Side-chain changes in a minibinder against a redoxin domain

The site on this target, a redoxin domain-containing protein from Gammaproteobacteria, posed a mixed chemical problem. Nonpolar side chains from strands and a helix lay among charged residues and loop backbone, so a binder had to cover greasy surface while accommodating polar groups. All structures and outcomes here were predicted by computation, and none was tested experimentally.

Target sequence: MGDWKMVIVYRGEHCPLCTNYLNEIEKYKNDFIKLGIDIIAVSADDRAQVHEHSKKLSITYPIAHGMKAGHMMRLGLYISMPRVKPDGMSETDHVFSEPALFIINSEGRVQIIDISNAPFARPDINSILSGIKFIRENNYPIRGTYNVRLNYE

Starting binder sequence: MKLRVKVKDLVLTVDVDNPEDRRKANKVLNEHFIEFIAKDKDVDPIALILQLLAFAASKGGEVTLE

Predicted starting complex, target first:
């Protein structure tokens, strides 16, 4: 089993770009496993929505459901309200997180964070895979840890 | 932030901003199915939230705000 976790936060079943990305991740699943990485996806969709979405997905890694706005806020995620489509129907029935990726290392620390406010901005999978390989082979330190508060006066 | 994790007969309340609560939650996760990597150690709050969501989903449970 992998000792690191990759958590893919996606917008939900209403997002075709998310569907494409989740399916693309599957093509690299064995490469992630070889590097010790277990994969899980998560969204604000409920259980029934994930079940229906799974019919369009060709993935073997688990999908979690039921992420709430409070979870999203604490995780630092950007939250969107559903839009009304041209046919007058809402794209979904709940608020949802915009895309994010979290990689959690064997020390229980967040190794890599990518947070976006748009479905078009997602990490390149090969770049992430290569980065993890480099980190684990070289014991590369966690970056972005300088704790500074920005004040505008 | 306090979370309530409910999975079958297991009920766990965790203040993710409290290091001792994080250690206790990590211990429970390691005992009940998920080999959480940092045994007997504190973990990042973000890592814990994500792992609790994953745990609940895998067991047909839920994580709610308290």
């Amino acid at each position: 089993m992998g000792d690191w976790k990759m958590v893919i936060v996606y917008r939900g079943e209403h997002c075709p770009l998310c569907t494409n990305y989740l399916n693309e991740i599957e093509k690299y699943k064995n490469d992630f496993i070889k590097l010790g990485i277990d994969i899980i996806a998560v969204s604000a969709d409920d259980r029934a929505q994930v079940h229906e979405h799974s019919k369009k997905l060709s993935i073997t890694y688990p999908i979690a459901h039921g992420m709430k706005a409070g979870h999203m806020m604490r995780l630092g995620l950007y939250i969107s309200m559903p839009r009304v489509k041209p046919d007058g129907m809402s794209e979904t029935d709940h608020v949802f997180s915009e895309p994010a990726l979290f990689i959690i290392n064997s020390e229980g620390r967040v190794q890599i964070i990518d947070i976006s406010n748009a479905p078009f901005a997602r990490p390149d999978i090969n770049s992430i895979l290569s980065g993890i390989k480099f980190i684990r082979e070289n014991n590369y330190p966690i970056r972005g840890t300088y704790n500074v508060r920005l004040n505008y006066e | 932030m306090k979370l309530r994790v409910k999975v079958k007969d297991l009920v766990l309340t965790v203040d993710v901003d409290n290091p001792e609560d994080r250690r206790k939650a990590n211990k429970v996760l390691n005992e009940h199915f998920i080999e959480f990597i940092a045994k007997d150690k504190d973990v990042d709050p973000i890592a814990l939230i994500l792992q609790l969501l994953a745990f609940a989903a895998s067991k047909g449970g839920e994580v709610t705000l308290e």

The 66-residue binder, the first baseline, laid its second helix across target V7, I40, M67, L75, F102 and I104. The preceding loop met target residues S106 to V110. Each design altered the baseline, the best binder so far, and was compared with it.

Design 1. The changes were M1G/A38T/L50M/V63A. Binder M1 had touched target H71 and R74, A38 had met target E107, and V63 had grazed target H71. L50 had rested against target V7, L75, F102 and I104. Predicted affinity fell steeply. No reliable pose emerged, so the cause could not be assigned, although reshaping the central L50 was one candidate.

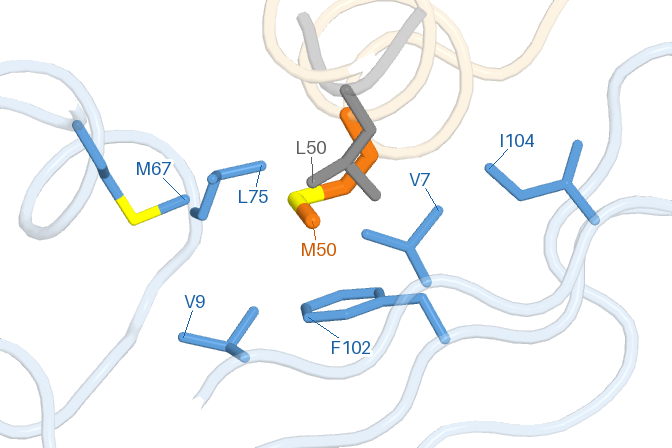
L50M near target V7, L75, F102 and I104, with the old side chain gray, the new one orange and target residues blue. Here and below, any dashes link polar atoms that lie close in one sampled model; some don't hold up in repeat predictions, and the text doesn't count them.

Design 2. In F36G/L53Y, loop residue F36 had lacked a stable target contact, while helix residue L53 had touched target M67 and H71. The design was predicted to bind far better and became the baseline. Y53 kept both contacts, reached target V42 and A64, and hydrogen-bonded to target H71 and the K68 backbone. A ring ending in a hydroxyl plausibly suited this partly polar pocket, although F36G may also have contributed.

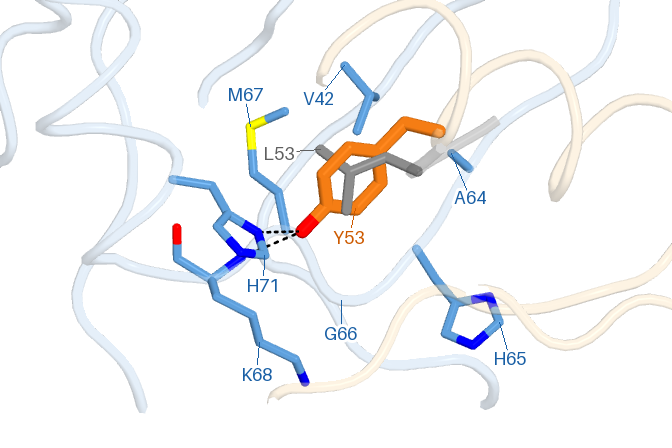
L53Y among target V42, A64, M67, K68 and H71.

Design 3. A54->K replaced a small helix residue that had lain against target I40. This change was predicted to be harmful. K54 still touched I40 but also met target K5, which lost its contacts with binder F33 and I34. Crowding and repulsion between the lysines were possible reasons.

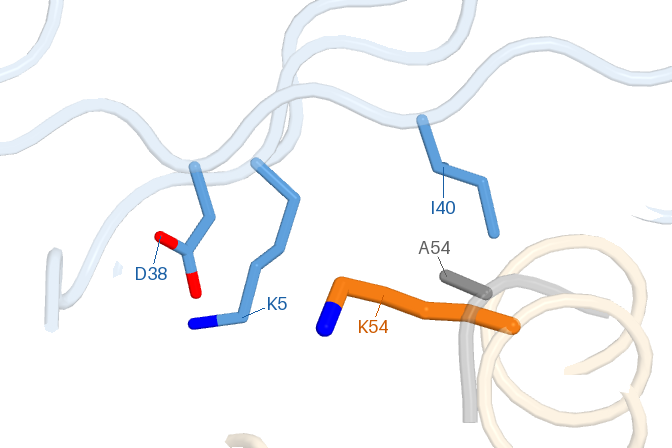
A54K near target K5, D38 and I40.

Design 4. R4K/Q51G altered R4, a first-strand residue with no persistent target contact, and Q51, which had touched target I104 from the helix. The pair was predicted to impair binding. Neither new residue held a target contact. Losing the I104 contact may have mattered, but the changes were not separated.

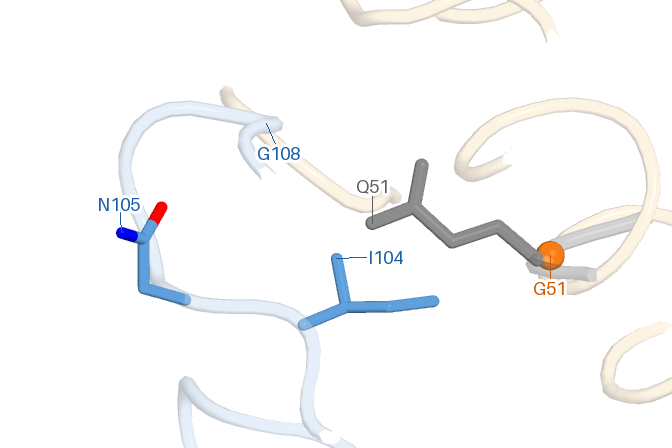
Q51G near target I104, N105 and G108.

Design 5. V43L/A57W enlarged V43, which had met target G108, and A57, which had fitted against the target loop at P62, I63 and A64. The design was predicted to bind much worse, and its placement was uncertain. Tryptophan may have been too bulky so close to that loop, though V43L could have shared the blame.

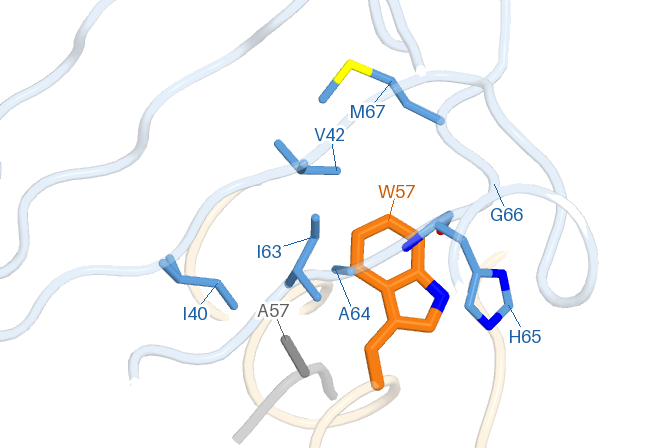
A57W near target I40, V42, I63 and A64.

Design 6. The changes were I34H/A47L/I49L/Y53L. Binder I34 had touched target K5, A47 target I104, and I49 target R74 and L75, while Y53 had filled its pocket beside target H71. Predicted affinity dropped sharply, with no dependable pose. Leucine could not supply the tyrosine's hydrogen bonds, but the other changes obscured its role.

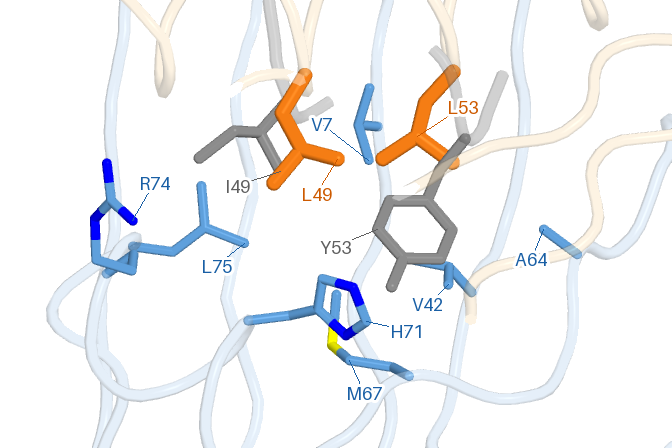
Y53L and I49L near target V42, M67, H71, R74 and L75.

Design 7. In L10F/I34K/Q51G/S58T, L10 had made no lasting target contact, I34 had touched target K5, Q51 had touched target I104, and S58 had grazed target I40 and P62. The set was predicted to improve binding and was carried forward. F10 and K34 held no target contact, while G51 and T58 only brushed target I104 and P62, respectively. Elsewhere, binder K41 regained a salt bridge to target E107. The contacts did not single out a cause, but Q51G, also in design 4, was evidently tolerable in this combination.

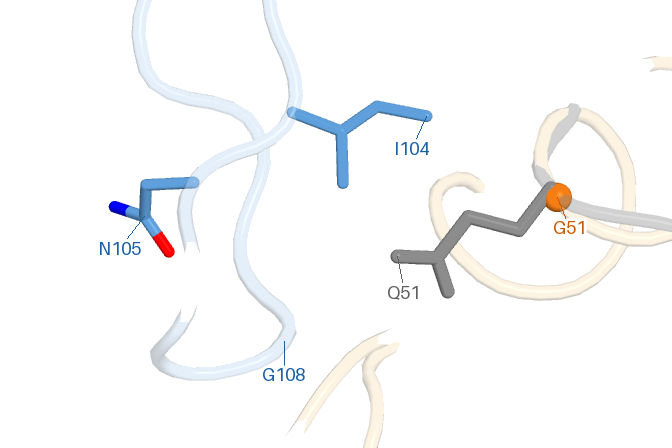
Q51G beside target I104, N105 and G108.

Design 8. L48->M changed a helix residue that had not steadily touched the target. It was predicted to be helpful and joined the baseline. M48 made no steady contact either. However, binder K39 gained packing and a backbone hydrogen bond with target S106, while the K41 salt bridge disappeared. The effect was presumably indirect, perhaps through a shift in the binder loop.

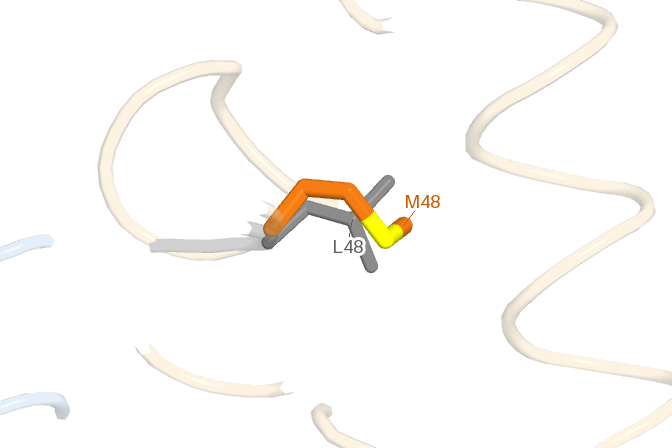
L48M, with no target residue close enough to be drawn.

Design 9. K39Q/L50E replaced K39, which had formed a salt bridge with target D3 besides its S106 contacts, and L50, which had covered target V7, L75, F102 and I104. The design was predicted to bind far worse and could not be placed reliably. Burying a carboxylate among nonpolar side chains was probably costly, and glutamine also gave up the charge pairing with D3.

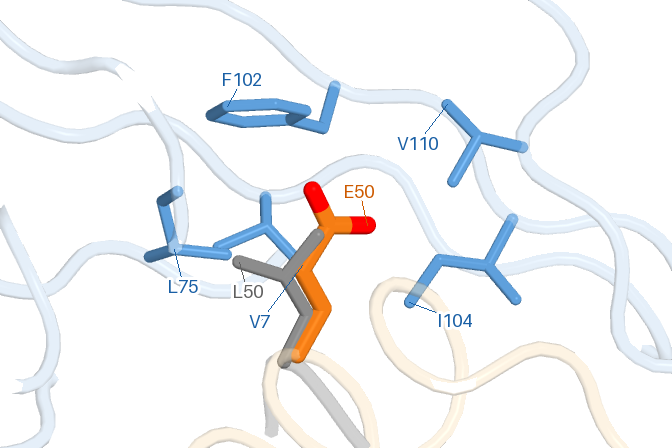
L50E, laid onto the earlier design's pose, near target V7, L75, F102, I104 and V110.

Design 10. A47L/A57Q enlarged two helix alanines, which had sat against target G108 and target P62 to A64, respectively. The pair was predicted to be very harmful, and no clear pose was found. Either position may have lacked room, consistent with designs 5 and 6.

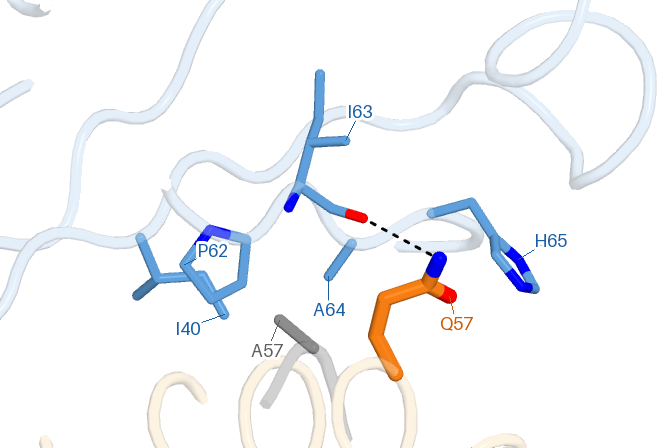
A57Q near target I40, P62, I63 and A64.

Design 11. E35L/A57E altered E35, the salt-bridge partner of target K5, and A57, the neighbor of target P62 to A64. Predicted affinity fell. L35 only skimmed K5, while E57 touched target I40, I63 and A64 but not P62. Either the lost ion pair or a charge beside nonpolar residues could have been responsible.

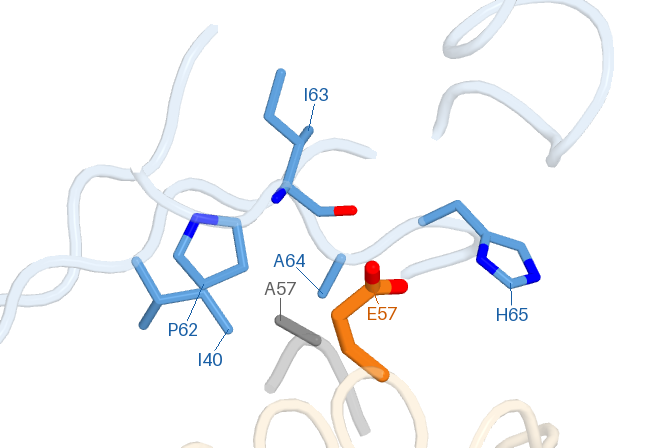
A57E near target I40, P62, I63 and A64.

Design 12. L65->I changed a third-strand residue that had touched target K68 and H71. The change was predicted to be harmless but no improvement, so the baseline stood. I65 kept only the K68 contact, suggesting that the H71 contact mattered little here.

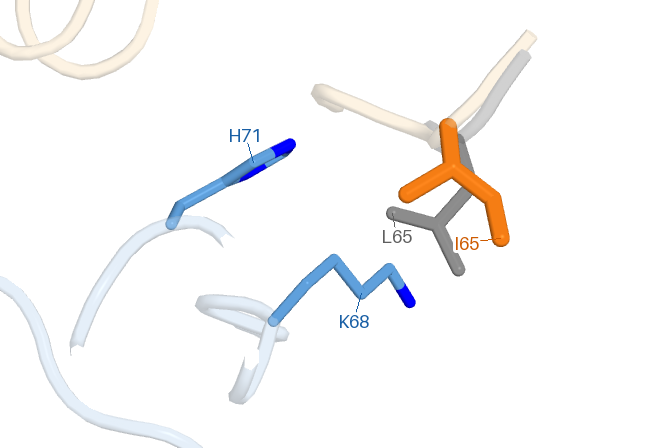
L65I beside target K68 and H71.

Design 13. In P45Y/Y53W, P45 had grazed target R74, while Y53 had touched target V42 and M67 and hydrogen-bonded to target K68 and H71. The pair was predicted to impair binding severely. Y45 still only grazed R74. W53 spread onto target A64, H65 and G66 but made neither hydrogen bond. Broader packing apparently did not replace the hydroxyl, although P45Y was a confounding factor.

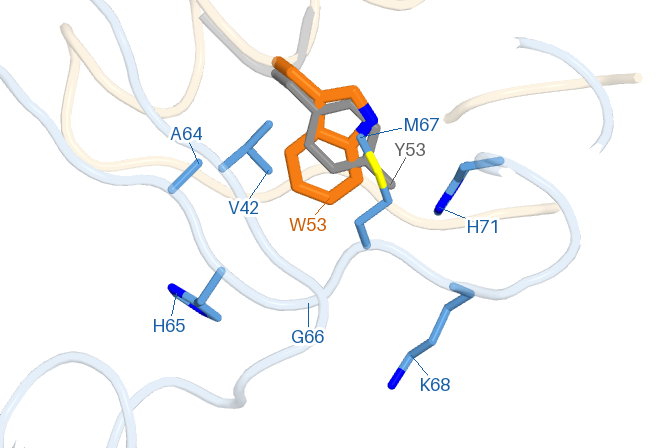
Y53W among target V42, A64, H65, G66, M67, K68 and H71.

Design 14. D44E/I49R changed D44, which had touched target R109 and formed a backbone hydrogen bond with target G108, and I49, which had rested on target R74 and L75. The design was predicted to bind much worse. E44 added a salt bridge to R109 and a hydrogen bond to the target V110 backbone, but R49 brought positive charge close to R74. Binder Y53 also lost its bond to target K68. Repulsion and that disturbance may have outweighed the gains.

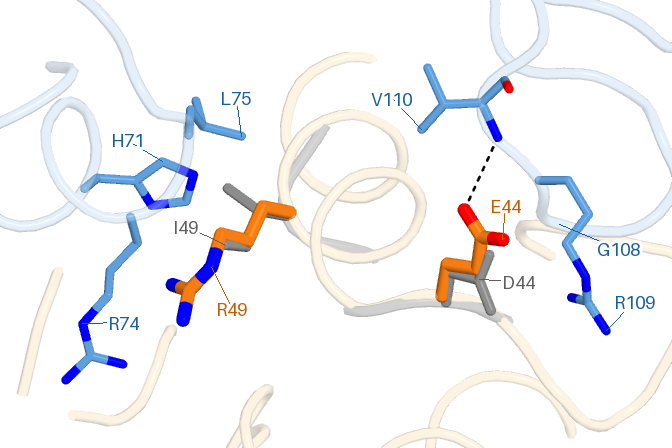
D44E and I49R near target R74, L75, G108, R109 and V110.

Design 15. A38I/P45D replaced A38, which had touched target E107, and P45, which had brushed target R74. Predicted affinity fell greatly. D45 formed a salt bridge with R74, but I38 left E107 and only grazed target S106. Binder E35 and K39 lost their links to target K5 and S106, respectively. The bulkier residue may have displaced the loop, or removing proline may have unsettled the helix start.

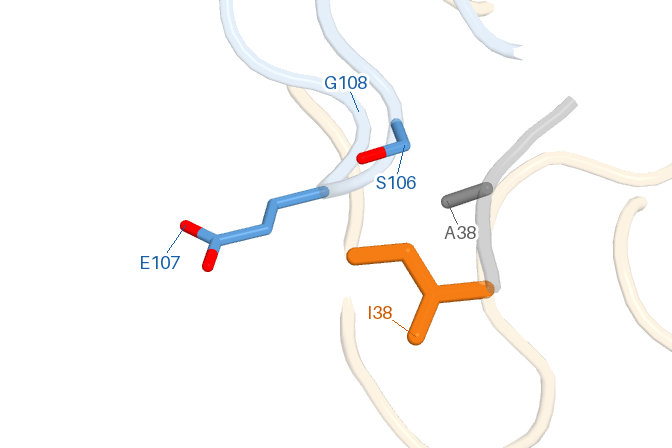
A38I near target S106, E107 and G108.

Design 16. Y53->L, made alone, restored the starting residue where tyrosine had packed and hydrogen-bonded beside target M67, K68 and H71. It was predicted to be strongly harmful. L53 made only faint contact with target V42, A64 and M67, and both hydrogen bonds vanished. This isolated the value of Y53 and suggested that it had driven the gain in design 2.

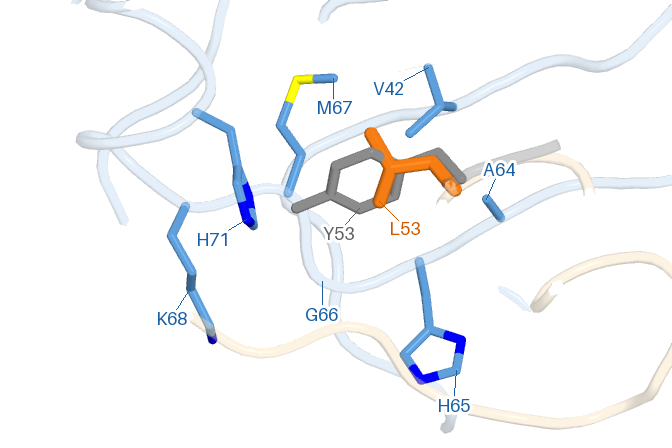
Y53L among target V42, A64, M67, K68 and H71.

Design 17. L65->F put an aromatic ring where leucine had touched target K68 and H71. The design was predicted to bind worse. F65 kept both contacts and added target G70, but binder E35 lost its salt bridge to target K5 and K39 its packing on target S106. The ring may have nudged the binder out of position.

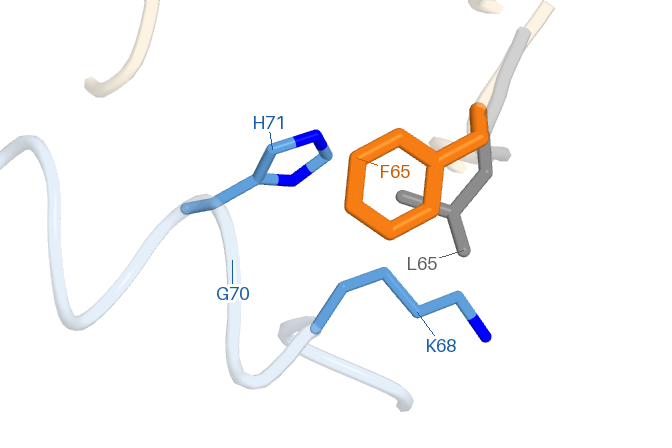
L65F near target K68, G70 and H71.

Design 8 was the best overall. It carried L10F/I34K/F36G/L48M/Q51G/L53Y/S58T and was predicted to bind far better than the start, with a confidently modelled interface.

Final binder sequence: MKLRVKVKDFVLTVDVDNPEDRRKANKVLNEHFKEGIAKDKDVDPIAMILGLYAFAATKGGEVTLE

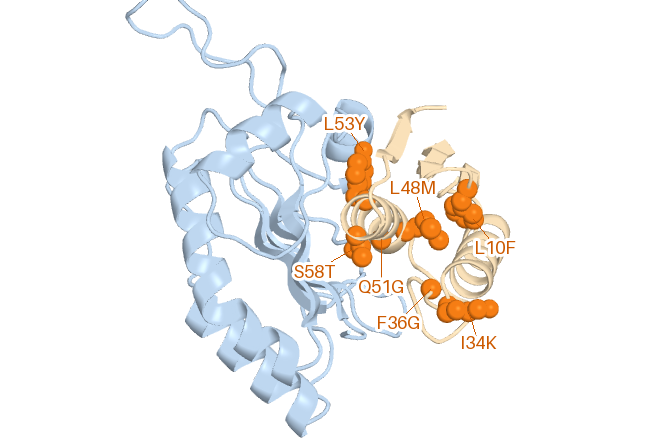
The final complex, with the target pale blue, the binder pale orange and side chains that differ from the start as orange spheres.

For this target, the predictions favored tyrosine at binder position 53 most clearly, with its ring on target V42 and M67 and hydrogen bonds to target H71 and the K68 backbone. They also favored keeping aliphatic I46, I49 and L50 over the nonpolar patch around target L75. Small alanines were preferred at binder position 54 and, on evidence from combined changes only, at 38, 47 and 57. Binder position 65 accepted leucine or isoleucine better than phenylalanine.

At the rim, the favored design paired binder D17, E35, K39 and E62 with target R74, K5, D3 and R47, respectively, and made backbone hydrogen bonds to target S106 and G108. The predictions argued against charge in the nonpolar patch, positive residues beside target K5 or R74, and extra bulk at the alanine positions. Added contacts or salt bridges did not ensure higher predicted affinity when existing ones were lost.